Biochemist: What surface does this minibinder cover on its target, a Cytophagales sequence annotated as DNA topoisomerase IV?

Structural biologist: A largely hydrophobic face of strands, bordered by loops and a short helical stretch. All structures and outcomes here come from a prediction model, so real binding may differ.

Biochemist: The target sequence is: MLYLLSLILIGYTSFSTNTCQSIKSGTFKTVSHIEGAAPITTIIERVGDIQYERSEQLGAAYKFKVEWINDCTYTLTWLETIKDENNFGYPEEMVLTIEVLEVNADYYIQSASSNLFDDKIEGRVEIIK

The 66-residue starting binder is: MKKKIYFELDLGSPMVFFVVIKILGELSEDDEDEAVEKLKNLDNDSYKELYLAVKKQFEKKKKKQQ

Folding the sequences together gives this model.
């Protein structure tokens, strides 16, 4: 008796050991939850070494530089303020470090920190498309 | 949402993270009058709500550190 399915299995056993690769570019949505405030939705578009993020609720939109330090960790630095209707401002010296902790089909989990504050804050990011 | 001892936050947004860190920095300077006046001058309810929520979490954290 012959088991002749191993050829296809080899081609499909290349399961990604680097699931963070799937979110290095794309369109994402996150809803920030802080007890006591209405949730804030932002749209994120990551293309190459550029990330755009916008929020209608905050009246703001920014362009960031993306630098991947390793397969699952990247930094964000400010490149341009596209919109800031409330003149809140953005600290141009801030560098965010984003560590991707888990990637699923519909979302990923991250841990964020900055060079200006060492506490880490976790967040969920929805994968669109 | 995962619960943390000090902050009950779910922040997947770099943009919102910036706002939260800026608010925490101002609160840590021990001049709440100046921080409140700054945010009261913003014409946006979402920024004001963020400030109040973060302040509540900040005050809760200070009590637990005693």
């Amino acid at each position: 008796m012959l088991y002749l399915l191993s050829l296809i299995l080899i081609g499909y056993t290349s399961f990604s050991t680097n699931t963070c690769q799937s979110i290095k570019s794309g369109t994402f949505k996150t809803v920030s939850h802080i007890e006591g405030a209405a949730p804030i939705t932002t749209i994120i578009e990551r293309v190459g070494d550029i990330q755009y993020e916008r929020s209608e609720q905050l009246g703001a939109a920014y362009k960031f530089k993306v630098e991947w330090i390793n397969d699952c960790t990247y930094t964000l630095t400010w490149l341009e303020t596209i919109k800031d209707e409330n003149n809140f401002g953005y600290p141009e010296e801030m560098v965010l470090t984003i560590e991707v902790l888990e990637v699923n089909a519909d979302y990923y989990i991250q841990s964020a920190s900055s060079n200006l504050f060492d506490d880490k804050i976790e967040g969920r990011v929805e994968i669109i498309k | 949402m995962k619960k943390k001892i000090y902050f009950e936050l779910d922040l997947g947004s770099p943009m919102v993270f910036f706002v939260v860190i800026k608010i925490l920095g101002e609160l840590s300077e021990d001049d709440e009058d100046e921080a409140v006046e700054k945010l009261k001058n913003l014409d946006n309810d979402s920024y004001k709500e963020l400030y109040l929520a973060v302040k509540k979490q900040f005050e809760k954290k200070k009590k637990k550190q005693q």

Each variant is compared with the baseline, the best design so far. What happens with the binder mutations F7M, F17K and Y47N?

Structural biologist: Predicted affinity falls sharply, and the model cannot place the binder reliably. F17 lay against the target's L96, A112 and I121, and Y47 against its L58, N86 and F88, while F7 had no consistent contact. Burying lysine's charge is a plausible cause, though not an isolated one.

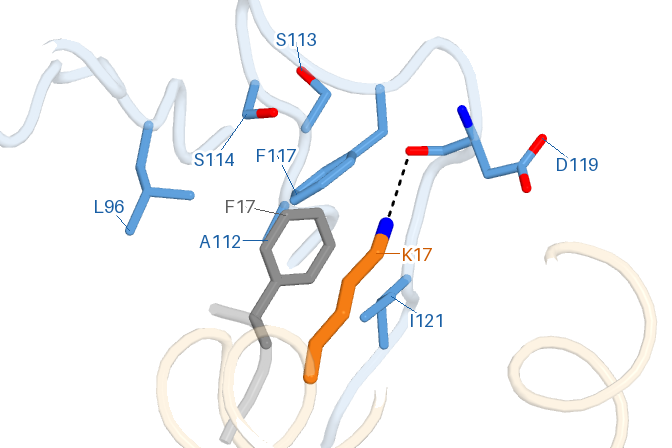
F17K near the target's L96, A112 and I121, with the old side chain gray, the new orange and target residues blue. In every panel, a dashed line is a polar contact in that particular model; the description keeps to bonds found in a majority of the models.

Biochemist: And L50K alone?

Structural biologist: It is predicted to bind far worse, with no dependable binding mode. L50 rested on the target's I34 and I40, which probably cannot accommodate a charge.

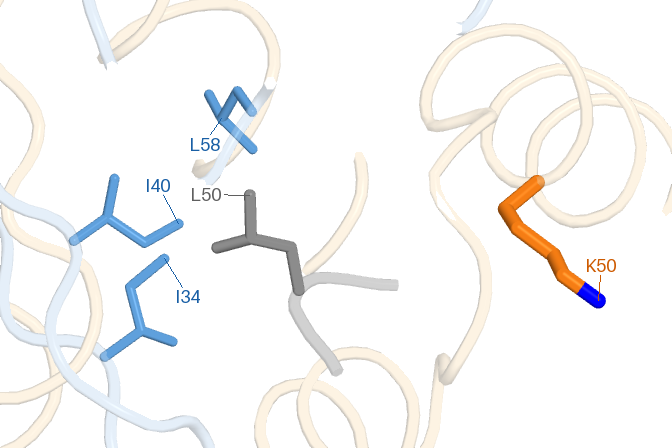
L50K laid onto the baseline pose, beside target I34, I40 and L58.

Biochemist: What about V19N with Y47L?

Structural biologist: Predicted affinity holds steady. N19 still meets the target's F88, and L47 keeps the tyrosine's partners, so neither original side chain seems essential here.

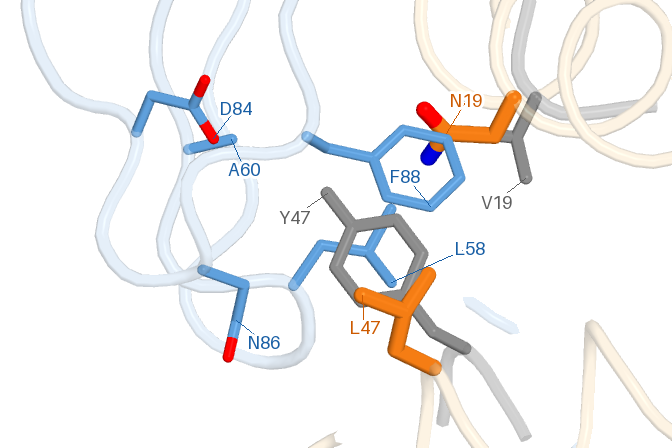
Y47L and V19N near target L58, N86 and F88.

Biochemist: How does V54P fare?

Structural biologist: Predicted affinity drops steeply, and the placement becomes uncertain. V54 only grazed the target's I34, so I suspect proline disrupts the binder's third helix.

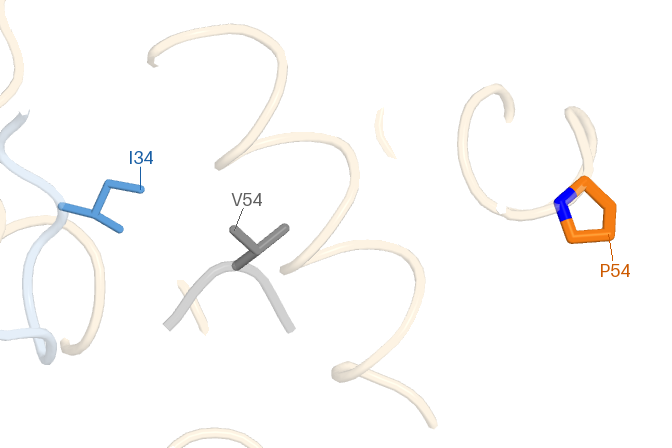
V54P laid onto the baseline pose, near target I34.

Biochemist: Suppose we combine K22P, S46I and Y47W?

Structural biologist: That variant is predicted to bind much worse and has no trustworthy pose. K22 hydrogen-bonded to the backbone of the target's F88, S46 touched its Q57, and Y47 lay by its L58. Proline in the first helix or crowding by the larger side chains could be responsible.

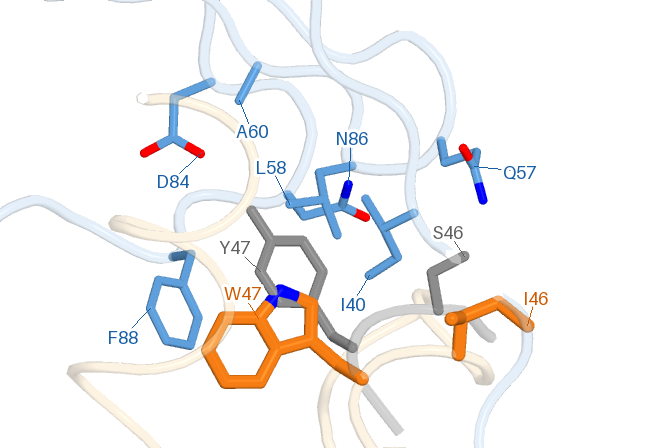
Y47W and S46I laid onto the baseline pose, near target Q57, L58 and F88.

Biochemist: What do L11I and P14I do?

Structural biologist: They leave predicted affinity about level. Position 11 loses the target's I121 and a backbone hydrogen bond with its E122, while position 14 trades E53 and L76 for A112. New hydrogen bonds from the binder's G12 to the target's T30 and S32 may compensate.

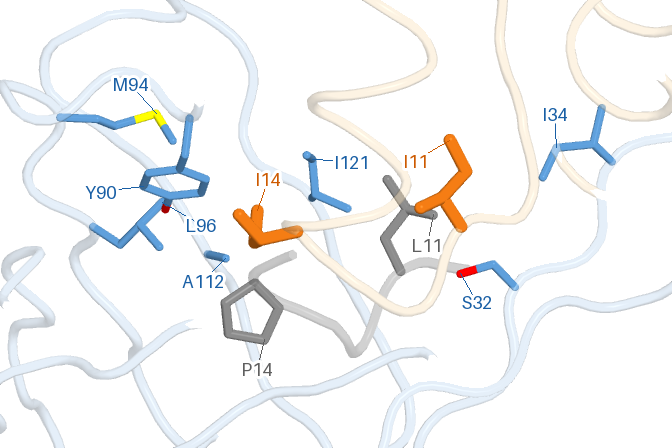
L11I and P14I among target S32, I34, L96 and A112.

Biochemist: And S46Y with E49R?

Structural biologist: Binding is predicted to be far worse, without a credible pose. S46 sat against the target's Q57, and E49 hydrogen-bonded to the backbone of its A38. Tyrosine may be too bulky, or arginine unable to replace that acceptor.

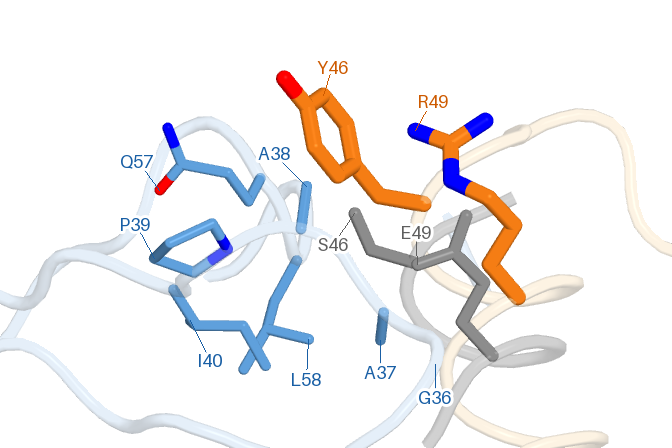
S46Y and E49R near target A38 and Q57.

Biochemist: What about K3I?

Structural biologist: Predicted affinity rises, making this the baseline. K3 had no lasting contact, whereas isoleucine brushes the target's F117. The binder's F17 also gains the target's M94, though K22 loses its hydrogen bond. Extra hydrophobic contact may help, but these small shifts explain little.

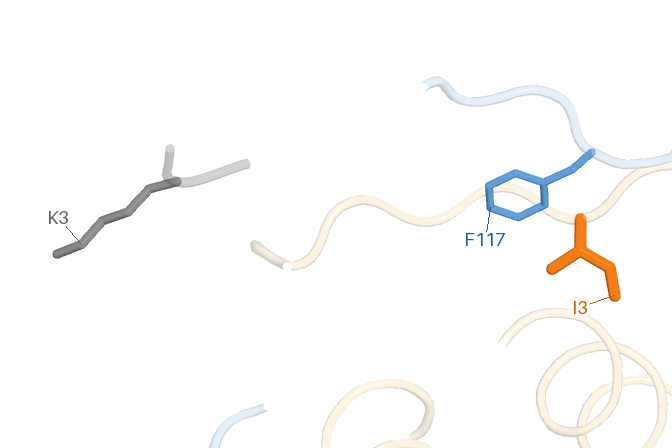
K3I near target F117, with the old binder laid onto the new pose.

Biochemist: How do F17Q and L50A compare with that?

Structural biologist: They are predicted to bind far worse. Q17 only skims the hydrophobic patch around the target's L96 and I121, and A50 hardly reaches its I34 and I40. Loosening two nonpolar contacts together probably explains it.

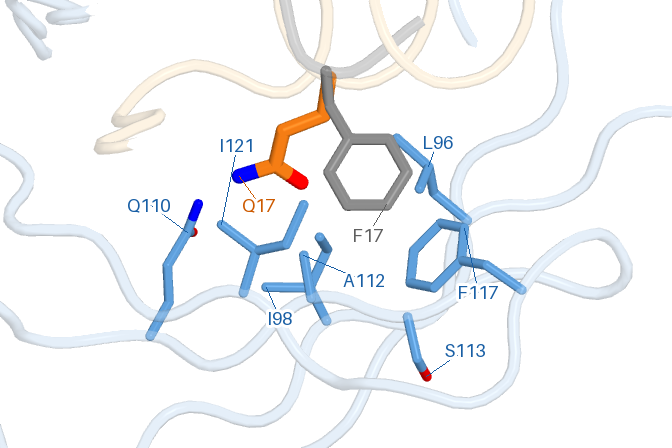
F17Q beside target L96, A112 and I121.

Biochemist: And P14A with M15I?

Structural biologist: This pair is predicted to bind better and joins the baseline. A14 leaves the target's L76 and L96 for F64 and, unlike proline, has a backbone NH, which can hydrogen-bond to the target's E53. I15 keeps its own E53 bond and touches A60 and Y62, but gives up S55 and L58. The new bond may help, though neither mutation appears alone.

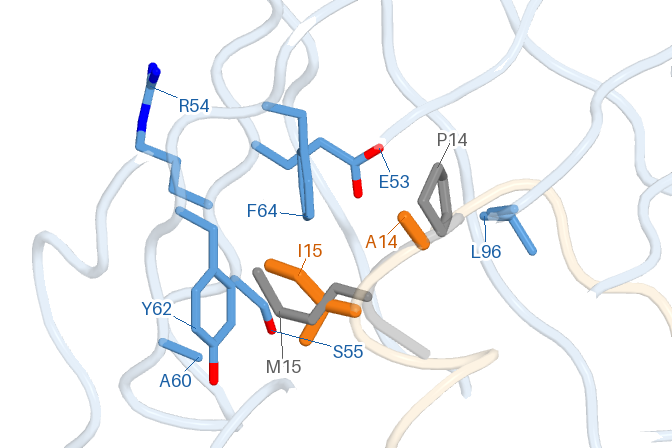
M15I and P14A near target E53, Y62 and F64.

Biochemist: What comes of F17I with L50M?

Structural biologist: Predicted affinity rises, and both are carried forward. Of the phenylalanine's many partners, I17 keeps only the target's F117, while M50 adds its L58 to I34 and I40. The binder's S13 also regains a hydrogen bond to E53. Methionine's reach might outweigh the losses, but the credit cannot be divided.

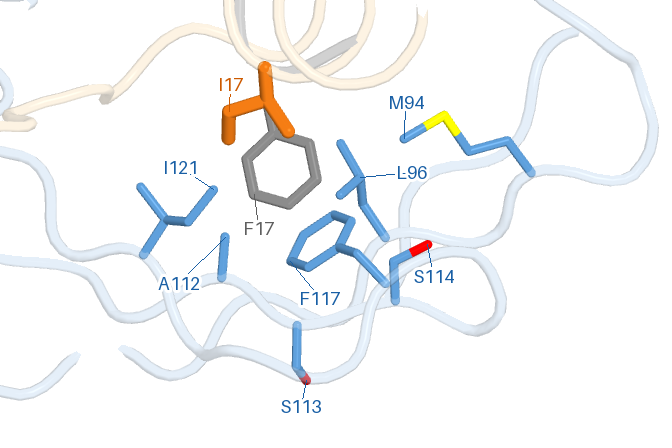
F17I near target L96, F117 and I121.

Biochemist: Does I21T change anything?

Structural biologist: Predicted affinity hardly moves. Threonine, also beta-branched, touches the target's F117 as isoleucine did. The baseline keeps I21.

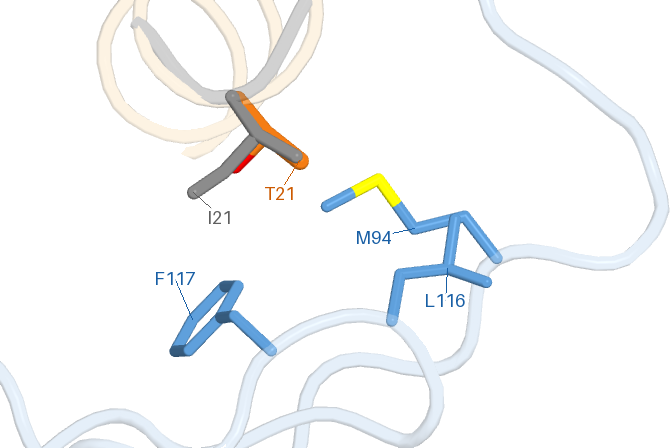
I21T beside target M94, L116 and F117.

Biochemist: And S46A?

Structural biologist: It is predicted to bind about equally well, so it isn't adopted. Alanine preserves the contact with the target's Q57, suggesting the hydroxyl is dispensable.

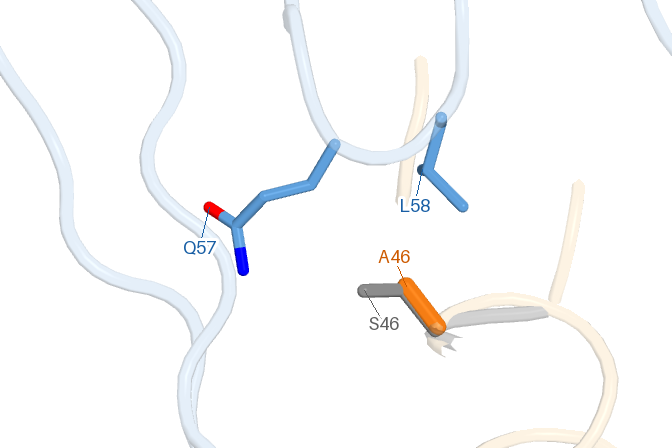
S46A near target Q57 and L58.

Biochemist: What if S46A comes with I5D and L9D?

Structural biologist: The trio is predicted to bind better and becomes the baseline. D9 gives up the target's I121, but keeps I34, adds H33 and hydrogen-bonds to the backbone of E35. D5 loses isoleucine's faint touch on the target's D119. The binder's M1 and K2 now engage D118 and D119, while its D10 loses two hydrogen bonds. As S46A alone was neutral, one or both aspartates probably help, perhaps by repositioning this loop.

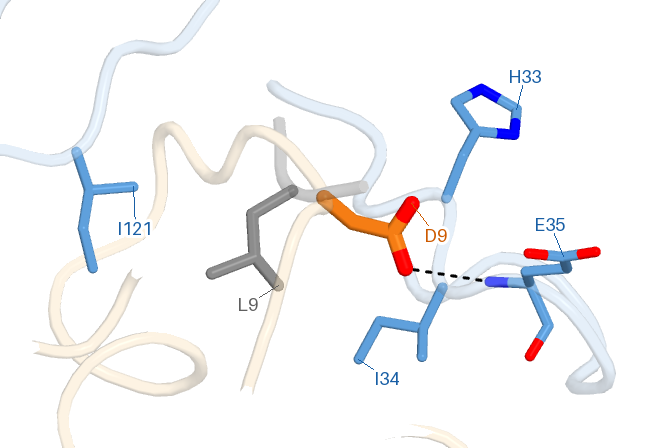
L9D beside target H33, I34 and E35.

Biochemist: How about F18Y?

Structural biologist: Predicted affinity is essentially unchanged. The ring stays against the target's loop from F88 to M94 and adds hydrogen bonds to the F88 and G89 backbone. These may only repay the cost of taking a hydroxyl out of water.

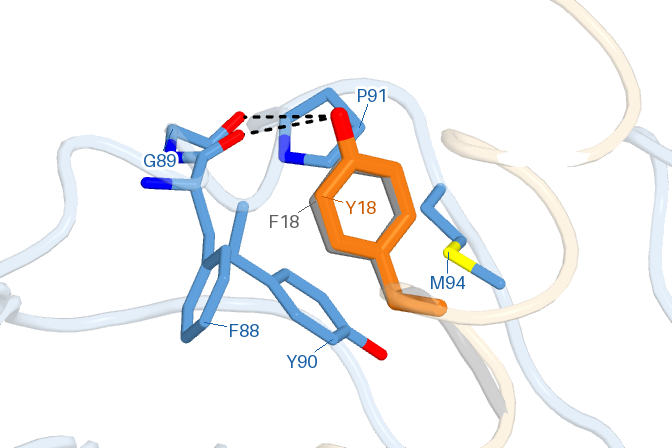
F18Y against target F88, G89, Y90 and P91.

Biochemist: And A14V with N44Q?

Structural biologist: Predicted affinity falls a long way. V14 touches more of the target, adding Y90 and L96, but Q44 loses asparagine's hydrogen bond to the Q57 backbone and its N86 contact. The binder's M50 also slips off I40. Isoleucine was tolerated at 14 on an earlier baseline, so I lean toward N44Q as the cause, without proof.

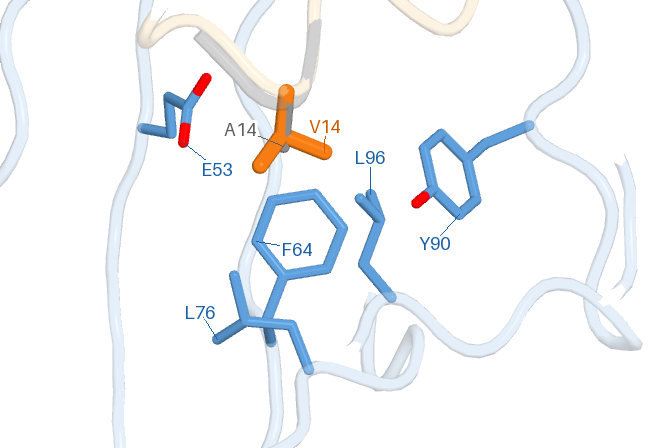
A14V among target E53, F64, Y90 and L96.

Biochemist: What about K2F, I17V and Y47L?

Structural biologist: Together they are predicted to bind much worse, which the contacts don't really explain. F2 adds the target's D118 to D119, V17 keeps F117, and L47 keeps N86 and F88, though the binder's N44 loses N86. Removing a lysine beside two aspartates could matter, as could shrinking position 17.

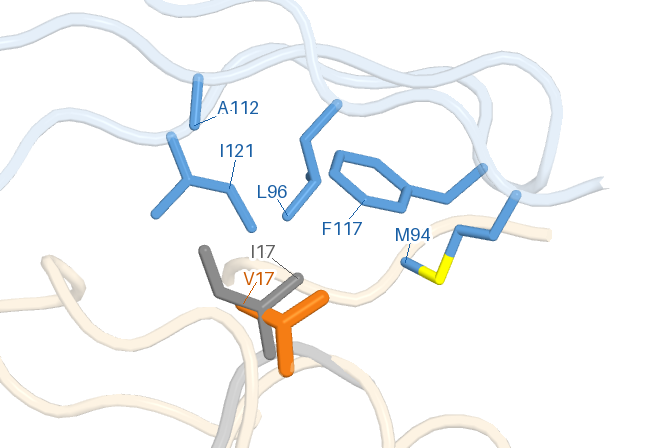
I17V near target L96, F117 and I121.

Biochemist: And F18L with S28F?

Structural biologist: Predicted affinity stays about the same, so neither is kept. L18 retains only the target's Y90 and P91, while the binder's I21 gains M94 and L116, perhaps compensating. Position 28 makes no regular contact either way.

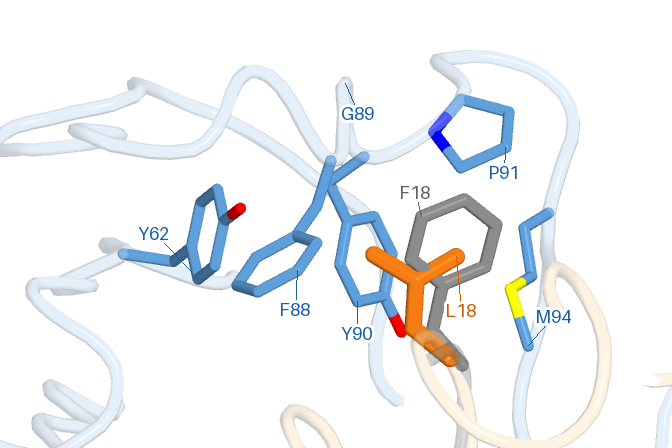
F18L near target Y90, P91 and M94.

Biochemist: Which design comes out best overall?

Structural biologist: The one carrying K3I, I5D, L9D, P14A, M15I, F17I, S46A and L50M. It is predicted to bind far better than the start, with a confidently modelled interface.

Its sequence is: MKIKDYFEDDLGSAIVIFVVIKILGELSEDDEDEAVEKLKNLDNDAYKEMYLAVKKQFEKKKKKQQ

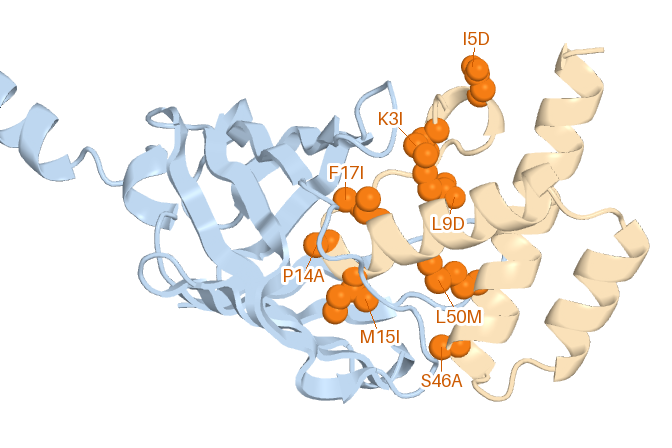
The final complex, target pale blue and binder pale orange, with side chains that differ from the start as orange spheres.

Biochemist: So what does this target want from a binder?

Structural biologist: The predictions favor a hydrophobic center with hydrogen bonds around it. Binder position 50 suits methionine or leucine against the target's I34 and I40, and 17 suits isoleucine or phenylalanine near its F117. A14 and I15 fit by the target's E53, Y62 and F64, with 14 offering a backbone NH. Position 18 takes an aromatic ring or leucine against the target's Y90 loop.

Around the edge, they favor isoleucine at binder position 3, the aspartate pair at 5 and 9, a small residue at 46, and keeping N44 and E49 for their bonds to the target's backbone. Positions 19, 21 and 28 look permissive.

Avoid lysine at 50 and proline at 54. On the weaker evidence of combined mutations, also avoid polar residues at 17, alanine at 50, bulk at 46, proline at 22 and losing K2.